Researcher: How does a nanobody hold a site that mixes exposed hydrophobic side chains with charged helix residues and polar strand backbone? The target is ribosome-binding factor A from Spirochaetales.

Target sequence: MGNFRLQKVEHQITQIVSELILKGEIKDHRVNSMLSISAVEVSRDLAYARIHISAFLKDRELGEAVEGLNSAAGFIQRQLGKRMRTRNTPKLTFVRDDGISKGFEVTQKLKELNVQQQEPGEDDPSGSDSHT

Starting nanobody: QVQLQESGGGLVQPGGSLRLSCAASGLTSEVLLMSWYRQAPGKERELVATTNVISGKTQYADSVKGRFTISRDNAKNTVSLQMNSLKPEDTAVYYCNLNVLALRGVEQYWGQGTQVTVSS

Modeller: It has to cover the greasy parts while giving partners to the polar groups it buries. All structures and binding effects here are computed from modelled interfaces, and none is measured. Numbering runs sequentially along each chain, without an antibody scheme. Each round makes one mutation in the incumbent, the best design so far.

Researcher: What does N52->H do in CDR2?

Modeller: It is predicted to bind far worse. The binder's N52 hydrogen-bonds to the backbone of target L22 and S33 and rests against L22 and M34. With histidine, no reliable pose emerges. The ring probably cannot reproduce the small amide's fit and bonding geometry.

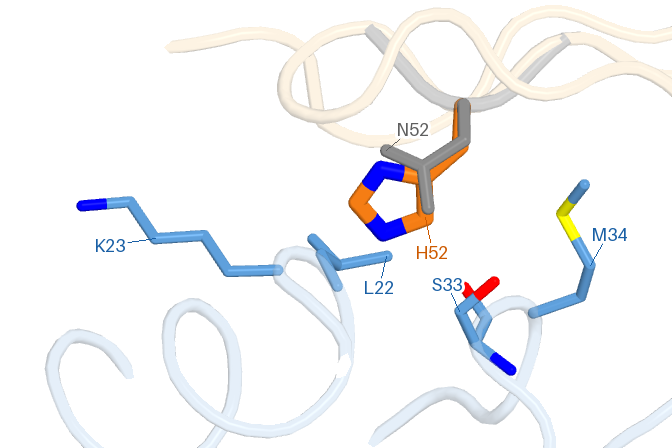
N52->H laid onto the earlier pose near target L22, K23, S33 and M34, with the old side chain gray, the new one orange and target residues blue. Only one of the repeated predictions is pictured each time, with dashes for its possible hydrogen bonds; the text follows the consensus of the predictions, so the two can differ.

Researcher: And R104->M, in CDR3?

Modeller: The modelled interaction gets much weaker. Arginine lies against target E10, forms a salt bridge with it and pairs its backbone with V40. Methionine instead touches target Q12 in a different pose, suggesting that the charge pair helps position the loop.

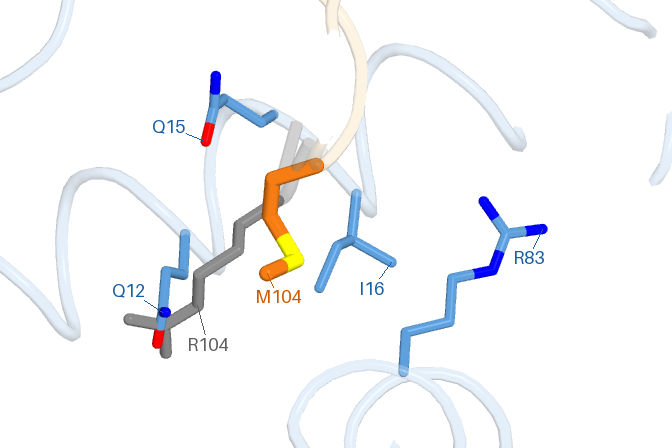
R104->M, with the old binder laid onto the new pose, near target Q12, Q15, I16 and R83.

Researcher: What about L103->Y, next door?

Modeller: Predicted binding is far worse. Leucine nestles against target H11 and shares a backbone hydrogen bond with it. Tyrosine touches target Q7 and H11, but that bond disappears, as does the one from binder A102 to H11. The larger ring may push the loop out of bonding position.

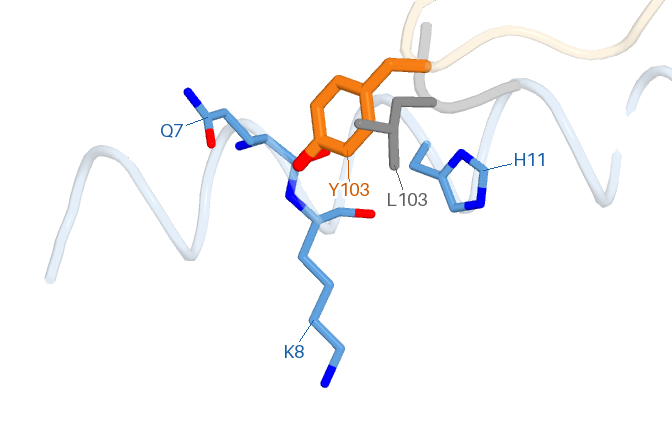
L103->Y beside target Q7, K8 and H11.

Researcher: How does L32->M fare in CDR1?

Modeller: It is predicted to bind worse. Methionine keeps leucine's contact with target L22 and reaches S18. Elsewhere, binder Q59 gains target M34, while binder V106 loses its packing on I37. That loss, or methionine's flexibility, may outweigh the extra reach.

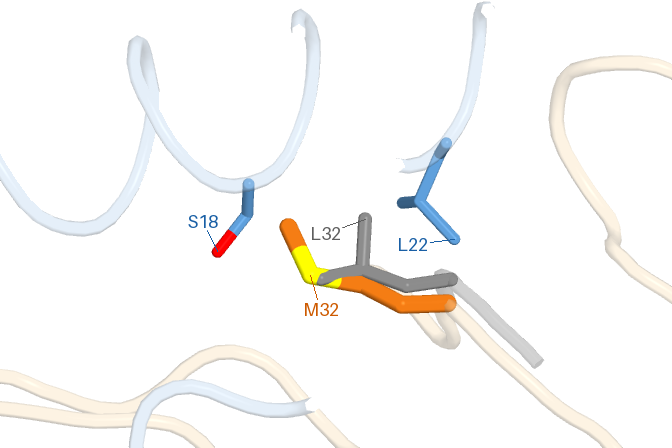
L32->M beside target S18 and L22.

Researcher: What happens with L101->R in CDR3?

Modeller: The modelled interaction weakens sharply. Leucine lies across H11, T14 and Q15 on a target helix, and the arginine variant finds no dependable pose. A long, charged side chain seems ill suited to that seat.

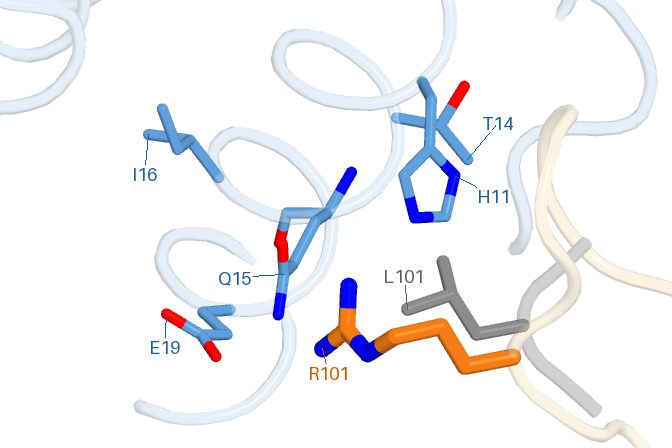
L101->R laid onto the earlier pose near target H11, T14, Q15, I16 and E19.

Researcher: And L101->Q at the same position?

Modeller: This too is predicted to bind far worse. Glutamine holds no consistent contact and the pose shifts, with binder Q59 gaining target M34 and binder V106 losing its packing on I37. Since glutamine is neutral, charge alone cannot explain both results. The position apparently needs a compact hydrophobic group, even against polar helix residues.

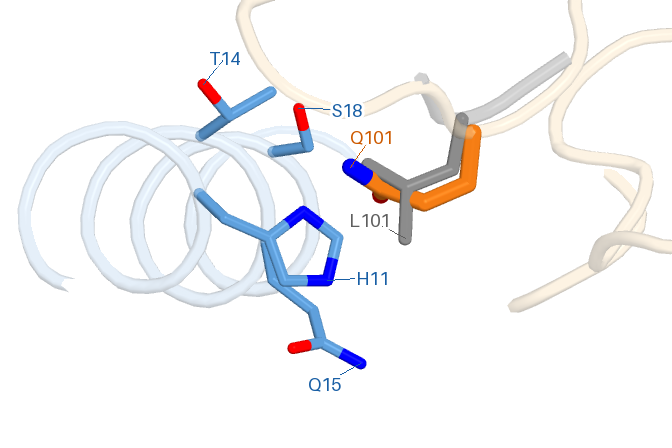
L101->Q near target H11, T14, Q15 and S18.

Researcher: What does I54->E do in CDR2?

Modeller: The modelled interaction becomes much weaker. Isoleucine covers target L22 and K23, whereas glutamate makes no lasting contact and the binder sits differently. A nearby lysine does not guarantee a salt bridge, and hydrophobic cover is probably what this spot needs.

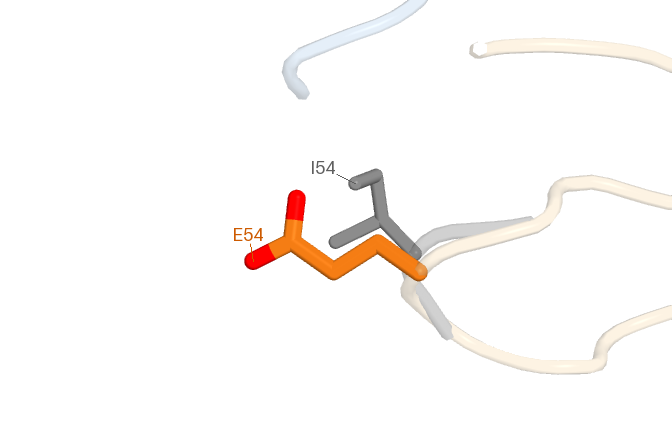
I54->E, with the old binder laid onto the new pose and no target residue close enough to draw.

Researcher: How about T50->S, also in CDR2?

Modeller: It is predicted to bind far worse. Both residues touch target M34, and binder Q59 now does too, so the contacts do not explain the drop. Threonine's methyl group may fill space or steady the binder's strand.

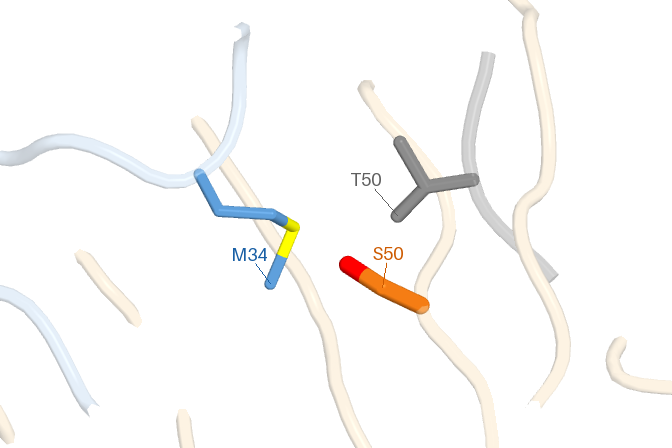
T50->S beside target M34.

Researcher: And K57->L in that loop?

Modeller: Predicted binding is about the same. Lysine and leucine both only graze target S33 and M34, so there is probably little surface for a hydrophobic replacement to bury. The starting design remains the incumbent.

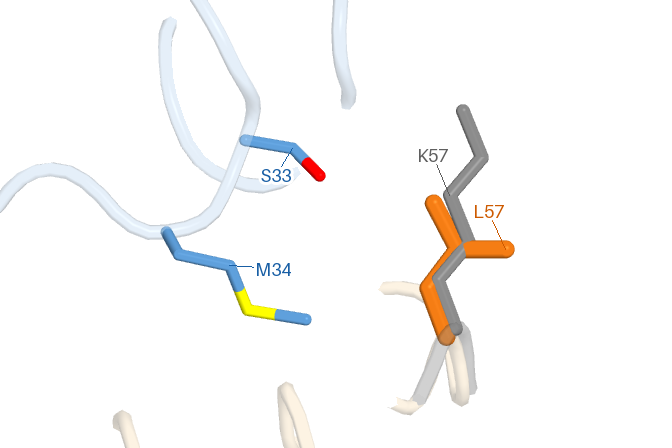
K57->L near target S33 and M34.

Researcher: What comes of V106->T in CDR3?

Modeller: The modelled interaction gets stronger, and this becomes the incumbent. Valine packs against target I37 and pairs with its backbone. Threonine keeps the pairing and trades the packing for another hydrogen bond to that backbone. Binder Q59 also gains target M34, while binder N99 loses its bond to S36. The likely benefit is a hydroxyl that satisfies the target strand while preserving valine's branched shape.

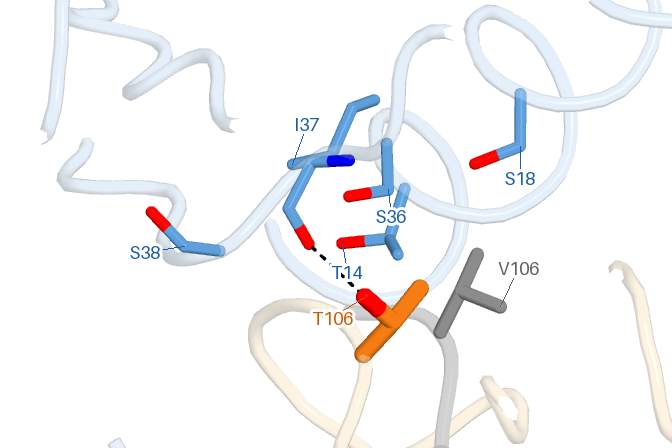
V106->T among target T14, S18, S36, I37 and S38.

Researcher: With T106 in place, what does its neighbour E107->R do?

Modeller: The modelled interaction is essentially unchanged, so E107 stays. Glutamate has no regular partner, and arginine merely brushes the target's acidic tail, including E119, E122 and D123. Such fleeting encounters with a probably flexible segment seem to add little.

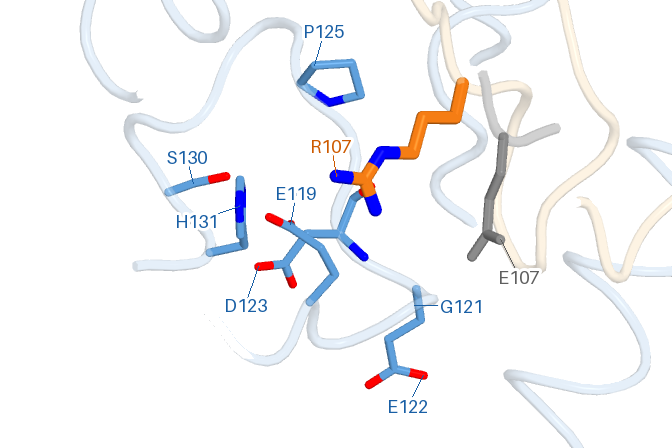
E107->R near the target tail, including E119, E122 and D123.

Researcher: What about N99->F in CDR3?

Modeller: It is predicted to bind much worse. In the incumbent, asparagine only skims target S36. Phenylalanine presses against target S36 and I100, but added contact need not mean a better fit. The ring may crowd the site or cover the serine hydroxyl without offering it a partner.

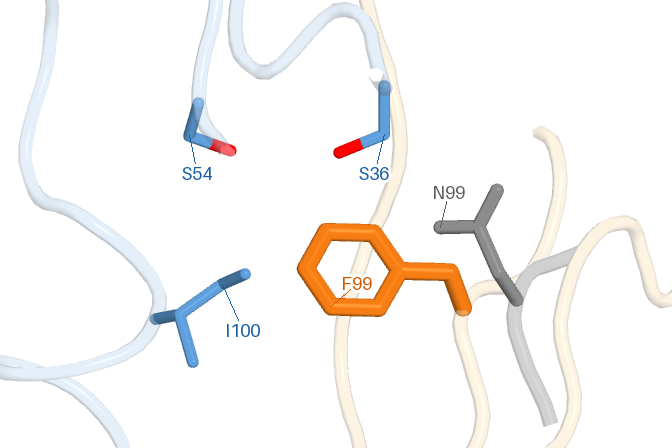
N99->F near target S36, S54 and I100.

Researcher: And L33->F in CDR1?

Modeller: This one is predicted to bind better and joins T106 in the incumbent. Leucine touches target L22 and M34; phenylalanine keeps both and adds L35, S36 and F56. Around it, binder L47 and Q59 gain target L57, and binder T50 gains target F56 as binder Y37 lets it go. The ring appears to fill a broad hydrophobic patch that leucine only partly covers.

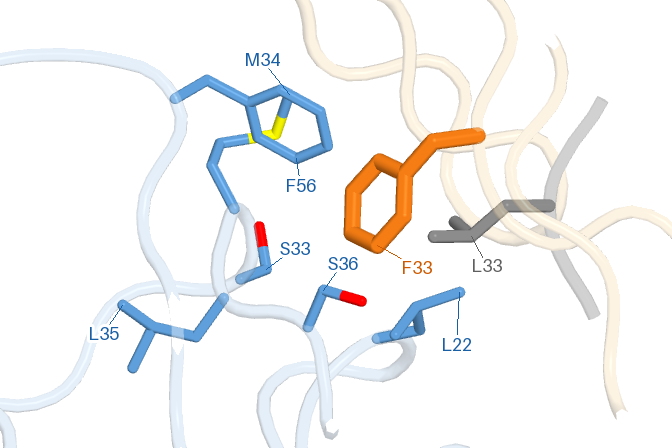
L33->F among target L22, S33, M34, L35, S36 and F56.

Researcher: How does S55->A fare in CDR2?

Modeller: Predicted binding hardly moves, and serine stays. It lightly touches target L22 and S33, while alanine just brushes L22. The hydroxyl seems to contribute little at this rim position.

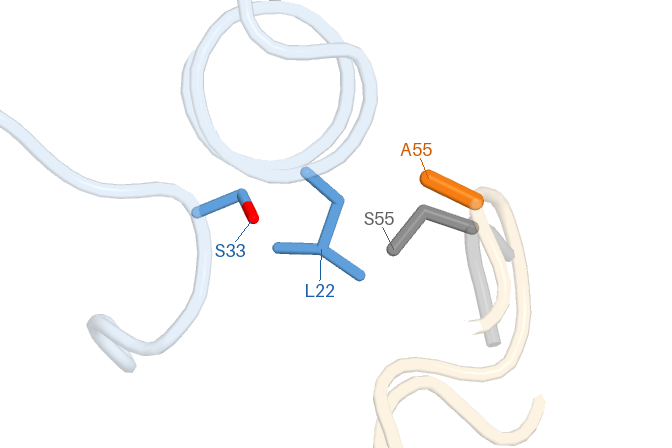
S55->A near target L22 and S33.

Researcher: What does T50->Y do in CDR2?

Modeller: The modelled interaction gets far weaker. Threonine now rests on target F56. Tyrosine instead touches target M34 and hydrogen-bonds to the side chain and backbone of S33. The pose shifts, and although binder Y37, L47 and L103 gain contacts, binder F33 loses target M34, L35 and F56. Tyrosine probably disrupts that ring's seating. Together with the serine result, this suggests a narrow size preference.

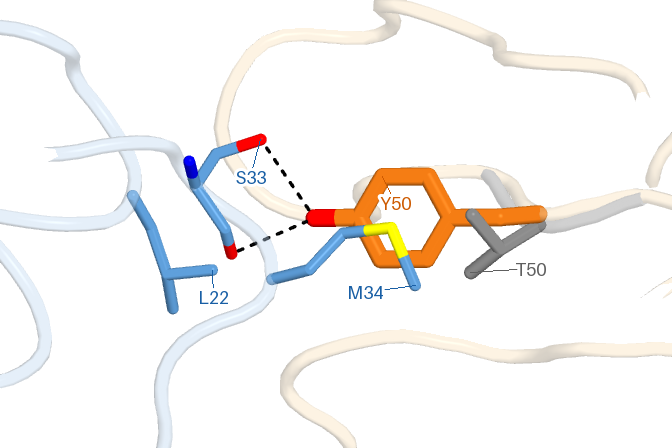
T50->Y, with the old binder laid onto the new pose, near target L22, S33 and M34.

Researcher: And Q59->E, further along CDR2?

Modeller: It is predicted to bind about equally well, so glutamine is kept. The pose shifts, yet glutamate still lies against target M34 and L57. That contact probably uses the carbon stretch both side chains share.

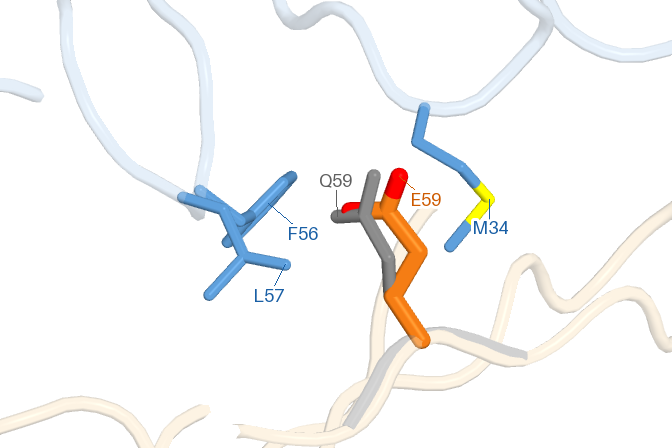
Q59->E, with the old binder laid onto the new pose, near target M34, F56 and L57.

Researcher: What about S55->N?

Modeller: The modelled interaction holds level, and the incumbent stands. Asparagine turns serine's glancing contacts into hydrogen bonds with target S33 and the backbone of L22. At an exposed rim, these may simply replace bonds to water, which fits the indifference to alanine.

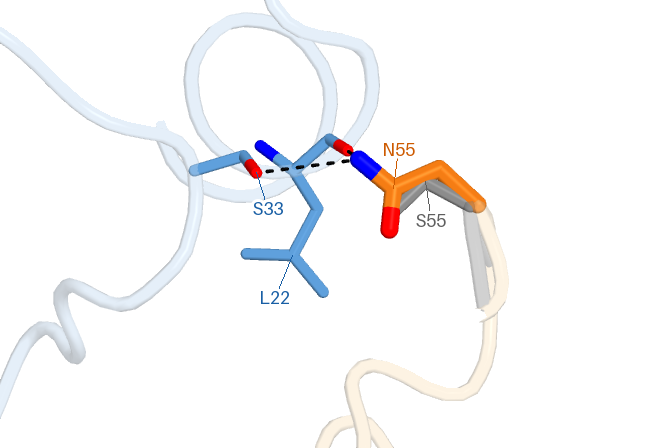
S55->N beside target L22 and S33.

Researcher: Which design comes out best overall?

Modeller: The one carrying L33->F + V106->T. It is predicted to bind far better than the start, with a confidently modelled interface. In that complex, binder T106 and N99 both hydrogen-bond to target S36, so the earlier loss of the N99 bond does not persist.

Final nanobody: QVQLQESGGGLVQPGGSLRLSCAASGLTSEVLFMSWYRQAPGKERELVATTNVISGKTQYADSVKGRFTISRDNAKNTVSLQMNSLKPEDTAVYYCNLNVLALRGTEQYWGQGTQVTVSS

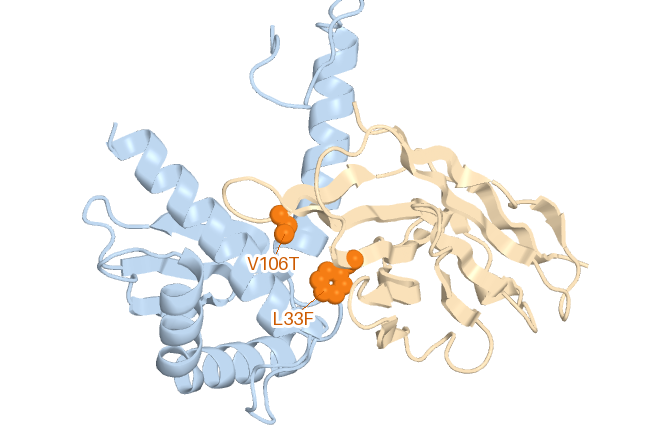
The whole final complex, with the target pale blue, the binder pale orange and the side chains that differ from the start as orange spheres.

Researcher: So what does this target want from a binder?

Modeller: The predictions favor hydrophobic cover over target L22, M34, F56 and L57. On the binder, that means an aromatic ring at 33, supported by L32, L47 and I54, with threonine at 50 and N52's small amide reaching the target backbone.

In CDR3, they favor leucines at 101 and 103 against the helix around target H11, a positive charge at 104 for target E10, a small polar residue at 99, and threonine at 106 to bond with the target strand at S36 and I37. Binder positions 55, 57, 59 and 107 tolerate the changes tried, without predicted gain.

They disfavor polar or charged replacements at binder 54 and 101, removing the charge at 104, lengthening 32 to methionine, shrinking 50, and putting rings at 50, 52, 99 or 103. Extra bulk or hydrogen bonds appear to help only where they complement the target and leave the main contacts seated.